The binder covers a surface made of a largely nonpolar helix face, neighbouring strands, an acidic loop and a greasy patch to one side. This surface belongs to the DNA polymerase beta domain protein region from Desulforamulus.

Target sequence: MDQLPVNITQALEAFCQELRLKLPDNIVEMRLFGSVAKGLAAPDSDIDVLIVLKNKNELAKEIILDTQVEINLKYNVFISIVLKSQNEFTYPIFRQSLFFRNLQEEGVRL

Starting minibinder, 80 residues: PKSPRLMRILRRIEKLLIRTSREHDFLSKKVRRKAGNRKNPDEEILELEELEEKLEKAKFKIELLLRMLDKMARKYKNNQ

Computed backbone of the complex, before any changes:
Amino acid sequence: MDQLPVNITQALEAFCQELRLKLPDNIVEMRLFGSVAKGLAAPDSDIDVLIVLKNKNELAKEIILDTQVEINLKYNVFISIVLKSQNEFTYPIFRQSLFFRNLQEEGVRL
Amino acid sequence: PKSPRLMRILRRIEKLLIRTSREHDFLSKKVRRKAGNRKNPDEEILELEELEEKLEKAKFKIELLLRMLDKMARKYKNNQ
Repeated sequence: MDQLPVNITQALEAFCQELRLKLPDNIVEMRLFGSVAKGLAAPDSDIDVLIVLKNKNELAKEIILDTQVEINLKYNVFISIVLKSQNEFTYPIFRQSLFFRNLQEEGVRL
Repeated sequence: PKSPRLMRILRRIEKLLIRTSREHDFLSKKVRRKAGNRKNPDEEILELEELEEKLEKAKFKIELLLRMLDKMARKYKNNQ
């Protein structure tokens, strides 16, 4: 909750706000996971974010990538993403993966 | 002398390239072994899906790092 460094919080707020503005009606969910979500981040830790889109198309990928670059450089952080379509996120084999189990246990909705 | 920020990005690229190379080698060896064996298809499919996911993530992260380097390089060039 309030254990995150201020620059990480500011970066996450800016990142999510920008993506919701640029990808209206395409974002199903965004979730913080990994060491930052667990409160175990080292100074150089990635900020790991899952993004689930209704449509995982090339324009959406470009917008996300450009926003990552902008925010990472502006706030001196490293936001790293896992990008899934809604179909991929609900696919039974993916939901059996270790990644999905860890996400359910540790993920924080953004 | 280079900025600490640039050095941090370069180190991330180096680590990612090493890890991606190792994962590619692991996947290549697994494909070669499976070509000669018939095992439980469901376990094999799950293992392949997990490896493909790791490769896709690495590809996306490499693209991100390259774009960050390009943007930093343009700033340096414009400030000279």

All structures and changes in binding here are computed, not measured. Each step mutates the template, the best design so far, and only a predicted improvement replaces it. Mutated residues are always the binder's, and the partners they touch are the target's.

Step 1 changes Arg8 to Ile in helix 1, and Leu46 to Tyr and Arg67 to Gln in helix 2. Arg8 hydrogen-bonds to target Asn76, Leu46 grazes Ile93, and Arg67 pairs with Glu62 and Asp66. After these mutations, the binder shows a predicted loss in affinity. Tyr46 bonds to Gln96, perhaps too little to offset both arginines' lost polar contacts.

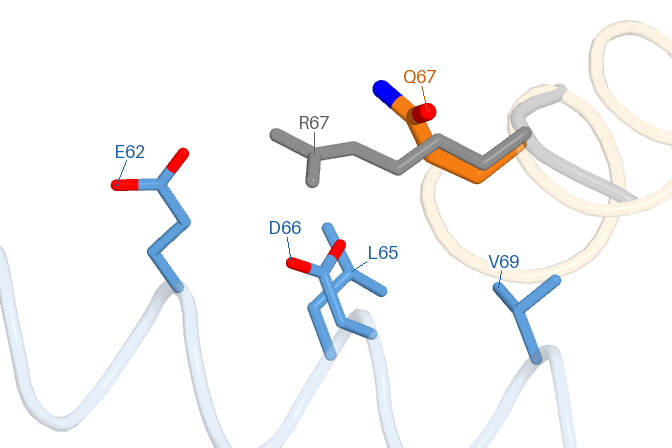
Arg67 to Gln, old side chain gray and new orange, with target Glu62, Leu65 and Asp66 in blue. The close-ups each come from a single predicted structure, whose polar contacts are dashed; a bond that most other predictions lack is treated as absent in the text.

Step 2 changes Lys57, which rests on target Val82 from helix 2, to Val. The prediction: no change in binding. Valine finds no lasting partner, suggesting that the lysine contributes little.

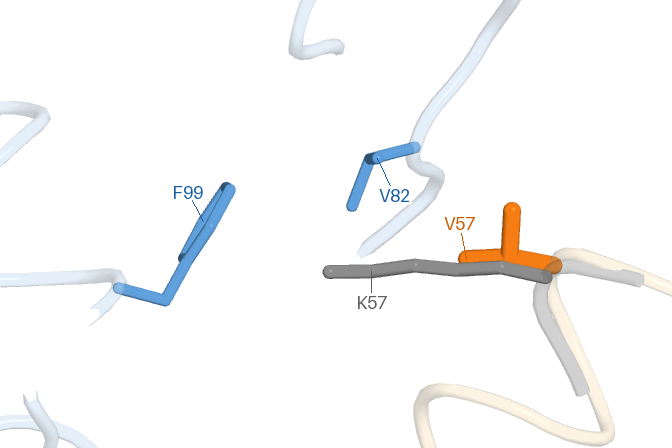
Lys57 to Val, with target Val82 and Phe99.

Step 3 changes Thr20, without a steady partner in helix 1, to Tyr. Once this is introduced, modelled binding becomes tighter, and the template takes it. Tyr20 hydrogen-bonds to target Asp46, probably because its hydroxyl reaches farther than threonine's.

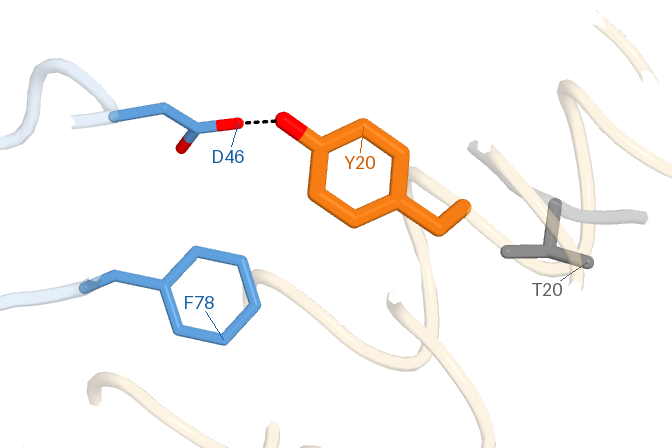
Thr20 to Tyr near target Asp46 and Phe78, with the old binder laid onto the new pose.

Step 4 changes Lys57, against target Val82, to His, and Phe60, currently unengaged, to Tyr. The variant is expected to bind more strongly and becomes the template. His57 only brushes the strand, while Tyr60 lies on Ser80 and Ile81 and bonds to Gln68 and the Ile81 backbone. The added hydroxyl may anchor the ring, though neither mutation is tested alone.

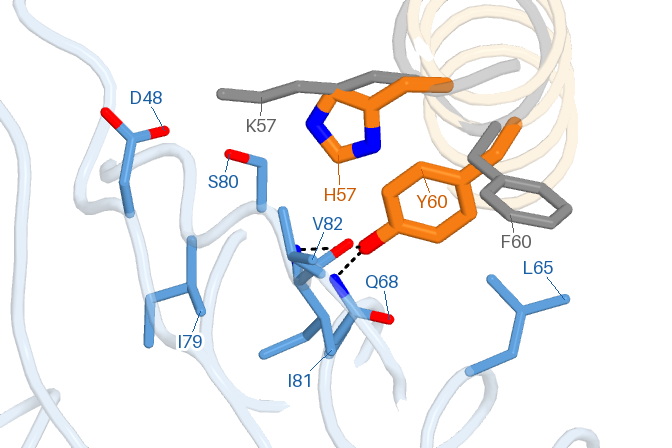
Phe60 to Tyr and Lys57 to His, with target Gln68, Ser80, Ile81 and Val82.

Step 5 changes Glu49 to Ser and Glu53 to Thr, both in helix 2 and without steady partners. Afterwards, predicted affinity falls sharply. The new residues skim target Ile93 and Lys84, and binder Tyr60 loses its backbone bond, but the contacts hardly explain so large a loss.

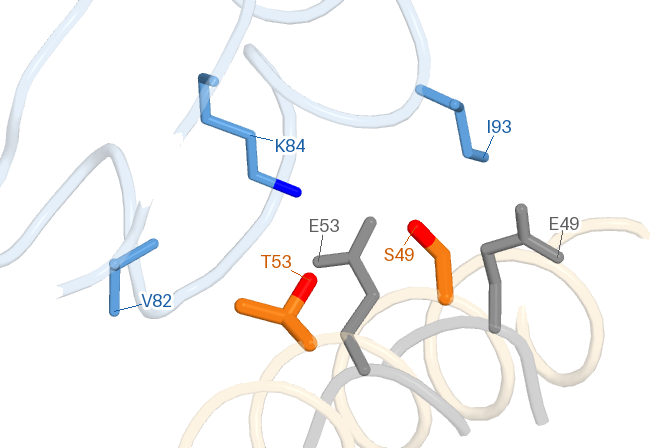
Glu53 to Thr and Glu49 to Ser, with target Lys84 and Ile93.

Step 6 changes Arg12 to Lys, Leu16 to Ile, Glu49 to Ile and Glu63 to Tyr. Arg12 bonds to target Asn76, Leu16 touches Phe78, and the glutamates are free. The computed result: a worse binder. Lys12 pairs with Asp46, Ile49 meets Ile93 and Tyr63 meets target Leu65, but Ile16 leaves Phe78. Other helix 1 contacts go too, suggesting a poorer seating.

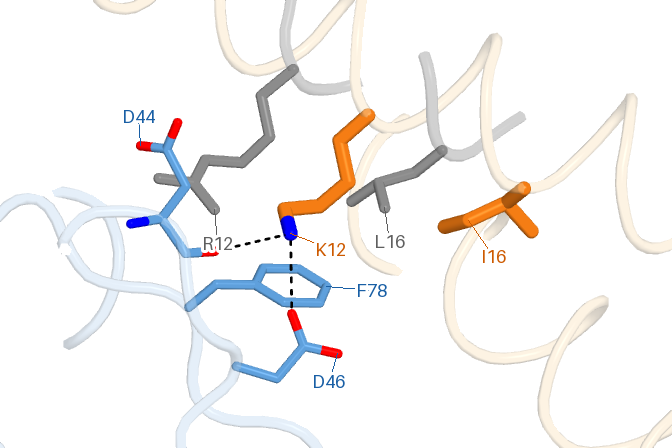
Arg12 to Lys and Leu16 to Ile near target Asp44, Asp46 and Phe78, with the old binder laid onto the new pose.

Step 7 changes Leu16 to Lys, Glu50 to Asp, Tyr60 to Leu and Lys71 to Val. Leu16 touches target Phe78, Glu50 is free, Tyr60 bonds to Gln68 and Ile81, and Lys71 pairs with Glu70. With these in place, predicted binding tightens, and all four are kept. Lys16 retains Phe78 while adding Asp46 and the Asp44 backbone, and Asp50 hydrogen-bonds to the Leu98 and Phe99 backbone. Together these plausibly outweigh the polar contacts that Leu60 and Val71 give up.

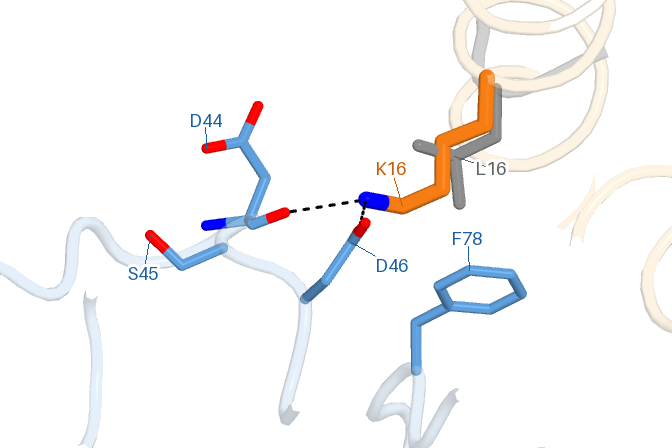
Leu16 to Lys, with target Asp44, Asp46 and Phe78.

Step 8 changes Lys16 to Glu, Leu46 to Val, Glu49 to Met and Arg67 to His. Their respective partners include target Asp46, Gln96, Ile93 and Glu62. This variant probably binds far less strongly, by prediction. Val46 and Met49 add packing, but His67 forms no salt bridges, and Glu16 sits near Asp46, which likely repels it.

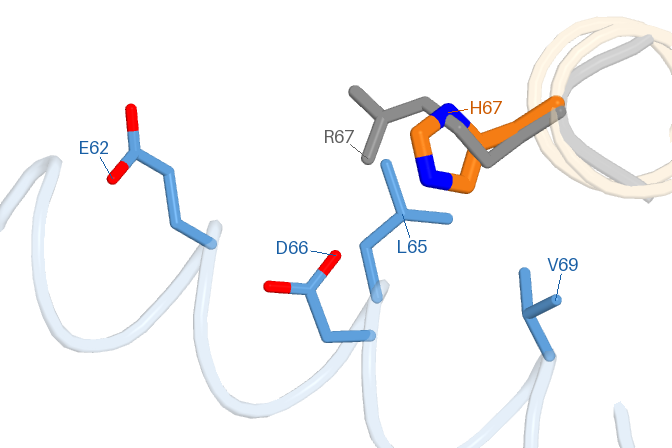
Arg67 to His, with target Glu62, Leu65 and Asp66.

Step 9 changes Glu49 to Leu, Lys61 to Leu and Met68 to Phe. Glu49 touches target Ile93, Lys61 pairs with Asp46, and Met68 nestles among Val69, Asn72, Leu73 and Phe78. After these mutations, the binder shows a large computed loss in affinity. The complex cannot be modelled reliably, so contacts offer no explanation.

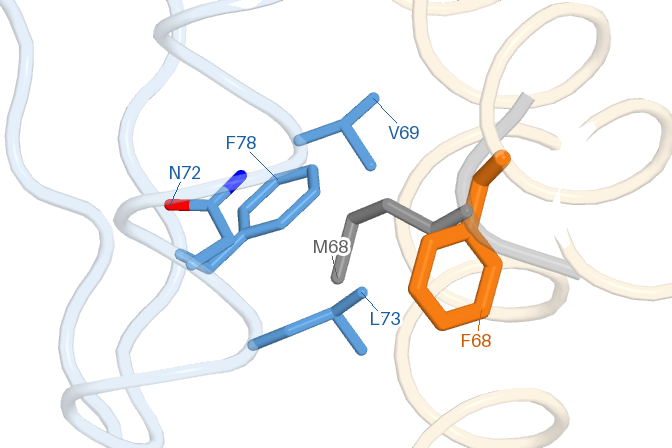
Met68 to Phe, with target Val69, Asn72, Leu73 and Phe78.

Step 10 changes Glu49, against target Ile93, to Ser. The expected effect: essentially none on binding. Serine just grazes Ile93 and Ser97, so the longer side chain seems dispensable.

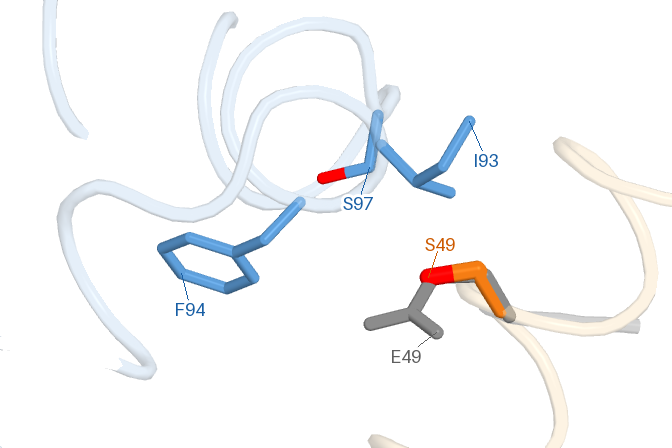
Glu49 to Ser, with target Ile93, Phe94 and Ser97.

Step 11 changes Lys61, which pairs with target Asp46 and lies on Phe78 and Ser80, to Arg. Once it is introduced, modelled binding is neither tighter nor weaker. Arginine keeps Asp46 and adds Asp48 but leaves Phe78; either positive residue apparently serves.

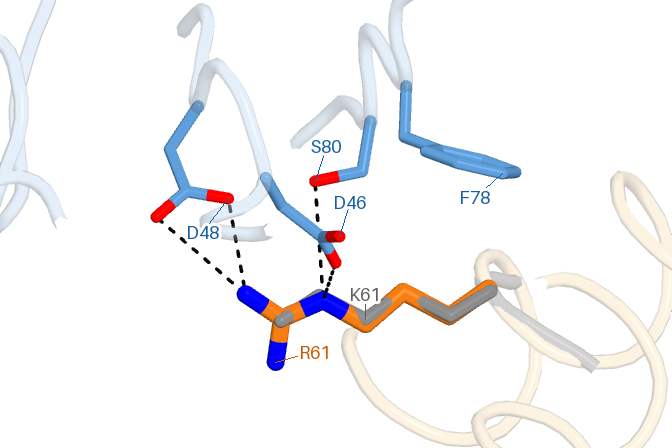
Lys61 to Arg, with target Asp46, Asp48 and Ser80.

Step 12 changes Tyr20, which touches and hydrogen-bonds to target Asp46, to Lys. The variant is predicted to bind less strongly. Lys20 forms a salt bridge with Asp46, but binder Lys16 and Lys61 already do, so another charge may be worth less than the ring.

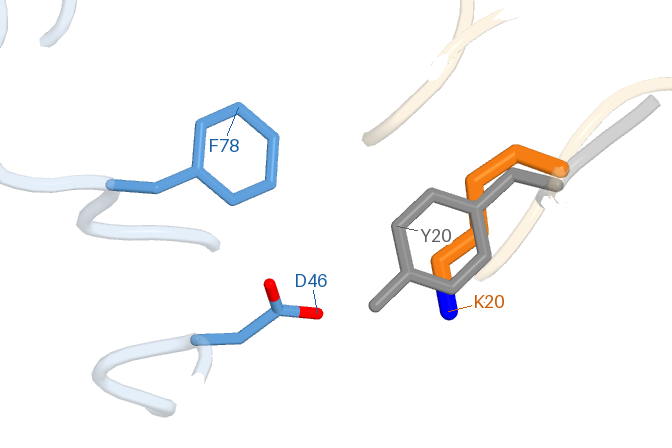
Tyr20 to Lys, with target Asp46 and Phe78.

Step 13 changes Arg12, bonded to target Asn76, to Tyr, and Lys61, paired with Asp46, to Gln. Afterwards, computed affinity drops steeply. Tyr12 touches Asp44 and Gln61 bonds to the Ile81 backbone. Removing two positive charges near the acidic loop is a plausible cause.

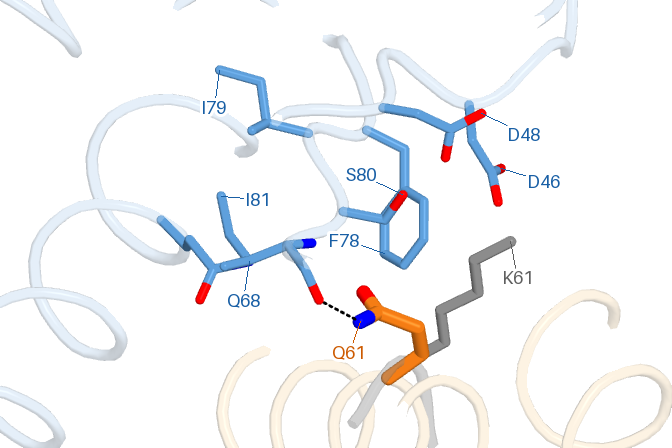
Lys61 to Gln, with target Asp46, Ser80 and Ile81.

Step 14 changes Glu49, on target Ile93, to Asp, and Asp50, bonded to the Leu98 and Phe99 backbone, to Tyr. The prediction: a worse binder. Asp49 only skims Ser97, and Tyr50 leans on Leu98 without those bonds, which probably call for a small acceptor.

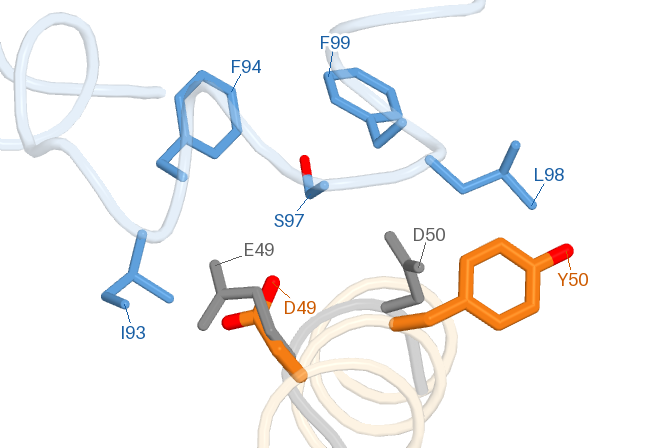
Asp50 to Tyr and Glu49 to Asp, with target Ser97, Leu98 and Phe99.

Step 15 changes Glu49, Asp50 and Glu63 each to Leu, and Leu64 to Tyr. The acids touch target Ile93, Leu98 and Leu65 respectively; Leu64 sits among target Leu65, Gln68, Val69 and Phe78. With these introduced, modelled binding weakens. Leu49 and Leu63 keep their partners, Leu50 loses the backbone bonds, and Tyr64 shifts toward Ser80. Either the lost bonds or the ring's bulk could be responsible.

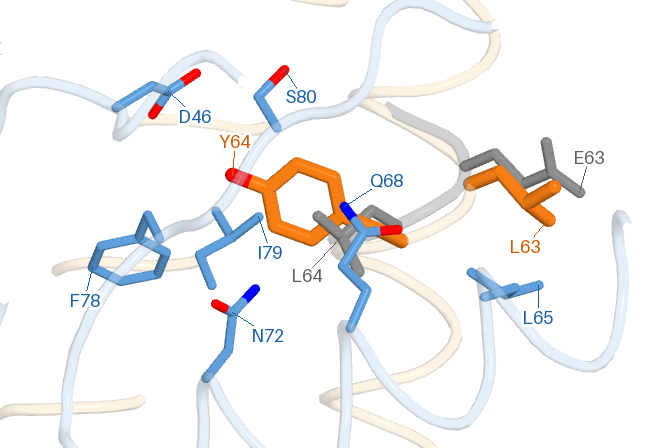
Leu64 to Tyr and Glu63 to Leu, with target Leu65, Gln68 and Phe78.

Step 16 changes Arg5 to Glu, Lys16 to Phe and Arg67 to Lys. Arg5 grazes target Leu73, Lys16 pairs with Asp46, and Arg67 with Glu62 and Asp66. The variant is expected to bind much less strongly. Glu5 and Phe16 lack steady partners, Lys67 keeps only Val69, and binder Tyr20 releases Asp46. Losing hold of the acidic loop probably contributes.

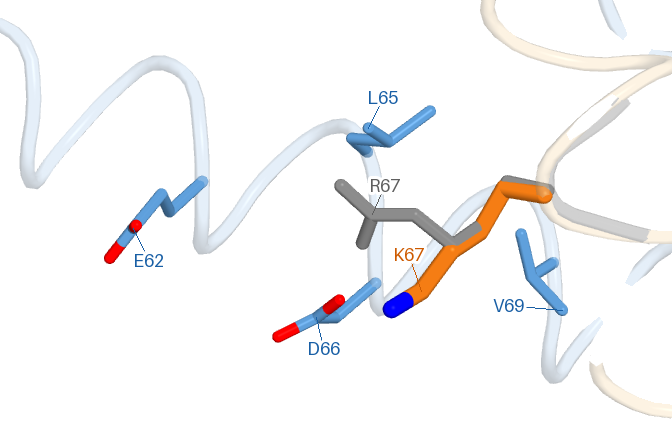
Arg67 to Lys, with target Glu62, Asp66 and Val69.

Step 17 changes Ile9 to Lys, His24 to Glu and Glu53 to Thr. Ile9 brushes target Leu73 and Asn76, His24 is free, and Glu53 pairs with Lys84 and touches Phe99. After these mutations, the binder shows a predicted gain in affinity and becomes the template. Thr53 hydrogen-bonds to Lys84 and keeps Phe99, while Lys9 and Glu24 add no contacts. The cause is unclear, and Thr53 also featured in the loss at step 5, so context may matter.

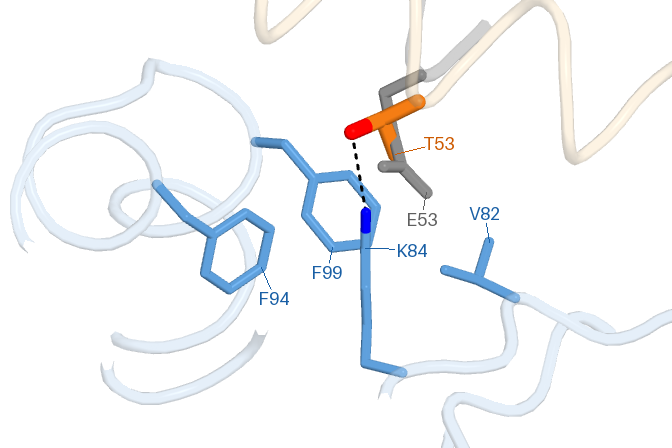
Glu53 to Thr, with target Lys84 and Phe99.

Step 18 changes Glu49, on target Ile93 and Phe94, to Ser, and Arg67, paired with Glu62 and Asp66, to Lys. The computed result: no change in binding. Ser49 barely reaches its neighbours and Lys67 keeps only Val69, while binder Arg12 regains Asn76. The salt bridges of Arg67 therefore seem dispensable here.

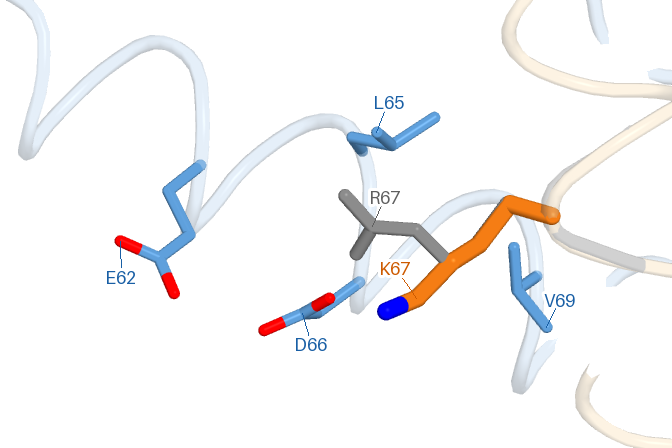
Arg67 to Lys, with target Glu62, Asp66 and Val69.

The best design comes from step 17 and is predicted to bind far better than the start, with a confidently modelled interface. It carries Lys9, Lys16, Tyr20, Glu24, Asp50, Thr53, His57, Leu60 and Val71.

Final sequence: PKSPRLMRKLRRIEKKLIRYSREEDFLSKKVRRKAGNRKNPDEEILELEDLETKLEHAKLKIELLLRMLDVMARKYKNNQ

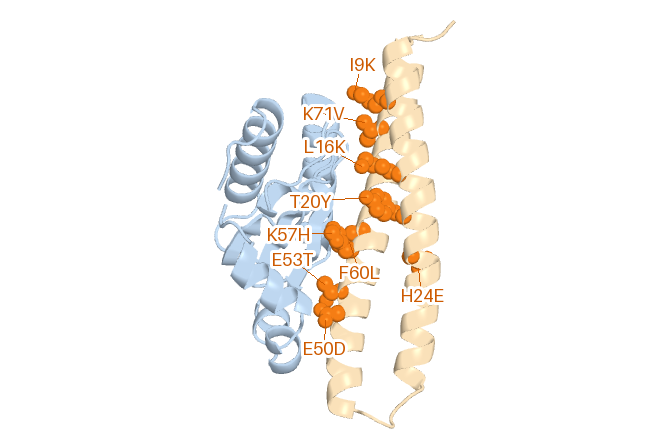
The final complex, target pale blue and binder pale orange, with side chains that differ from the start as orange spheres.

The predictions favor surrounding target Asp46 with binder Lys16, Tyr20 and either Lys or Arg at 61; only Tyr20 is isolated as a gain. They favor keeping nonpolar binder Leu64, Leu65, Met68, Val71 and Met72 over the surface formed by target Leu65, Val69, Leu73 and Phe78. Earlier in helix 2, the preferred design has His57 on the strands, a small hydroxyl at 53 by target Lys84, and a short acceptor, Asp50, at the backbone of target Leu98 and Phe99. Binder positions 49 and 67 tolerate Ser and Lys respectively.

They disfavor Lys at binder position 20 and, judging from combined mutations only, an acidic or aromatic residue at 16, a neutral one at 61, Leu or Tyr at 50, and aromatic rings at 64 or 68.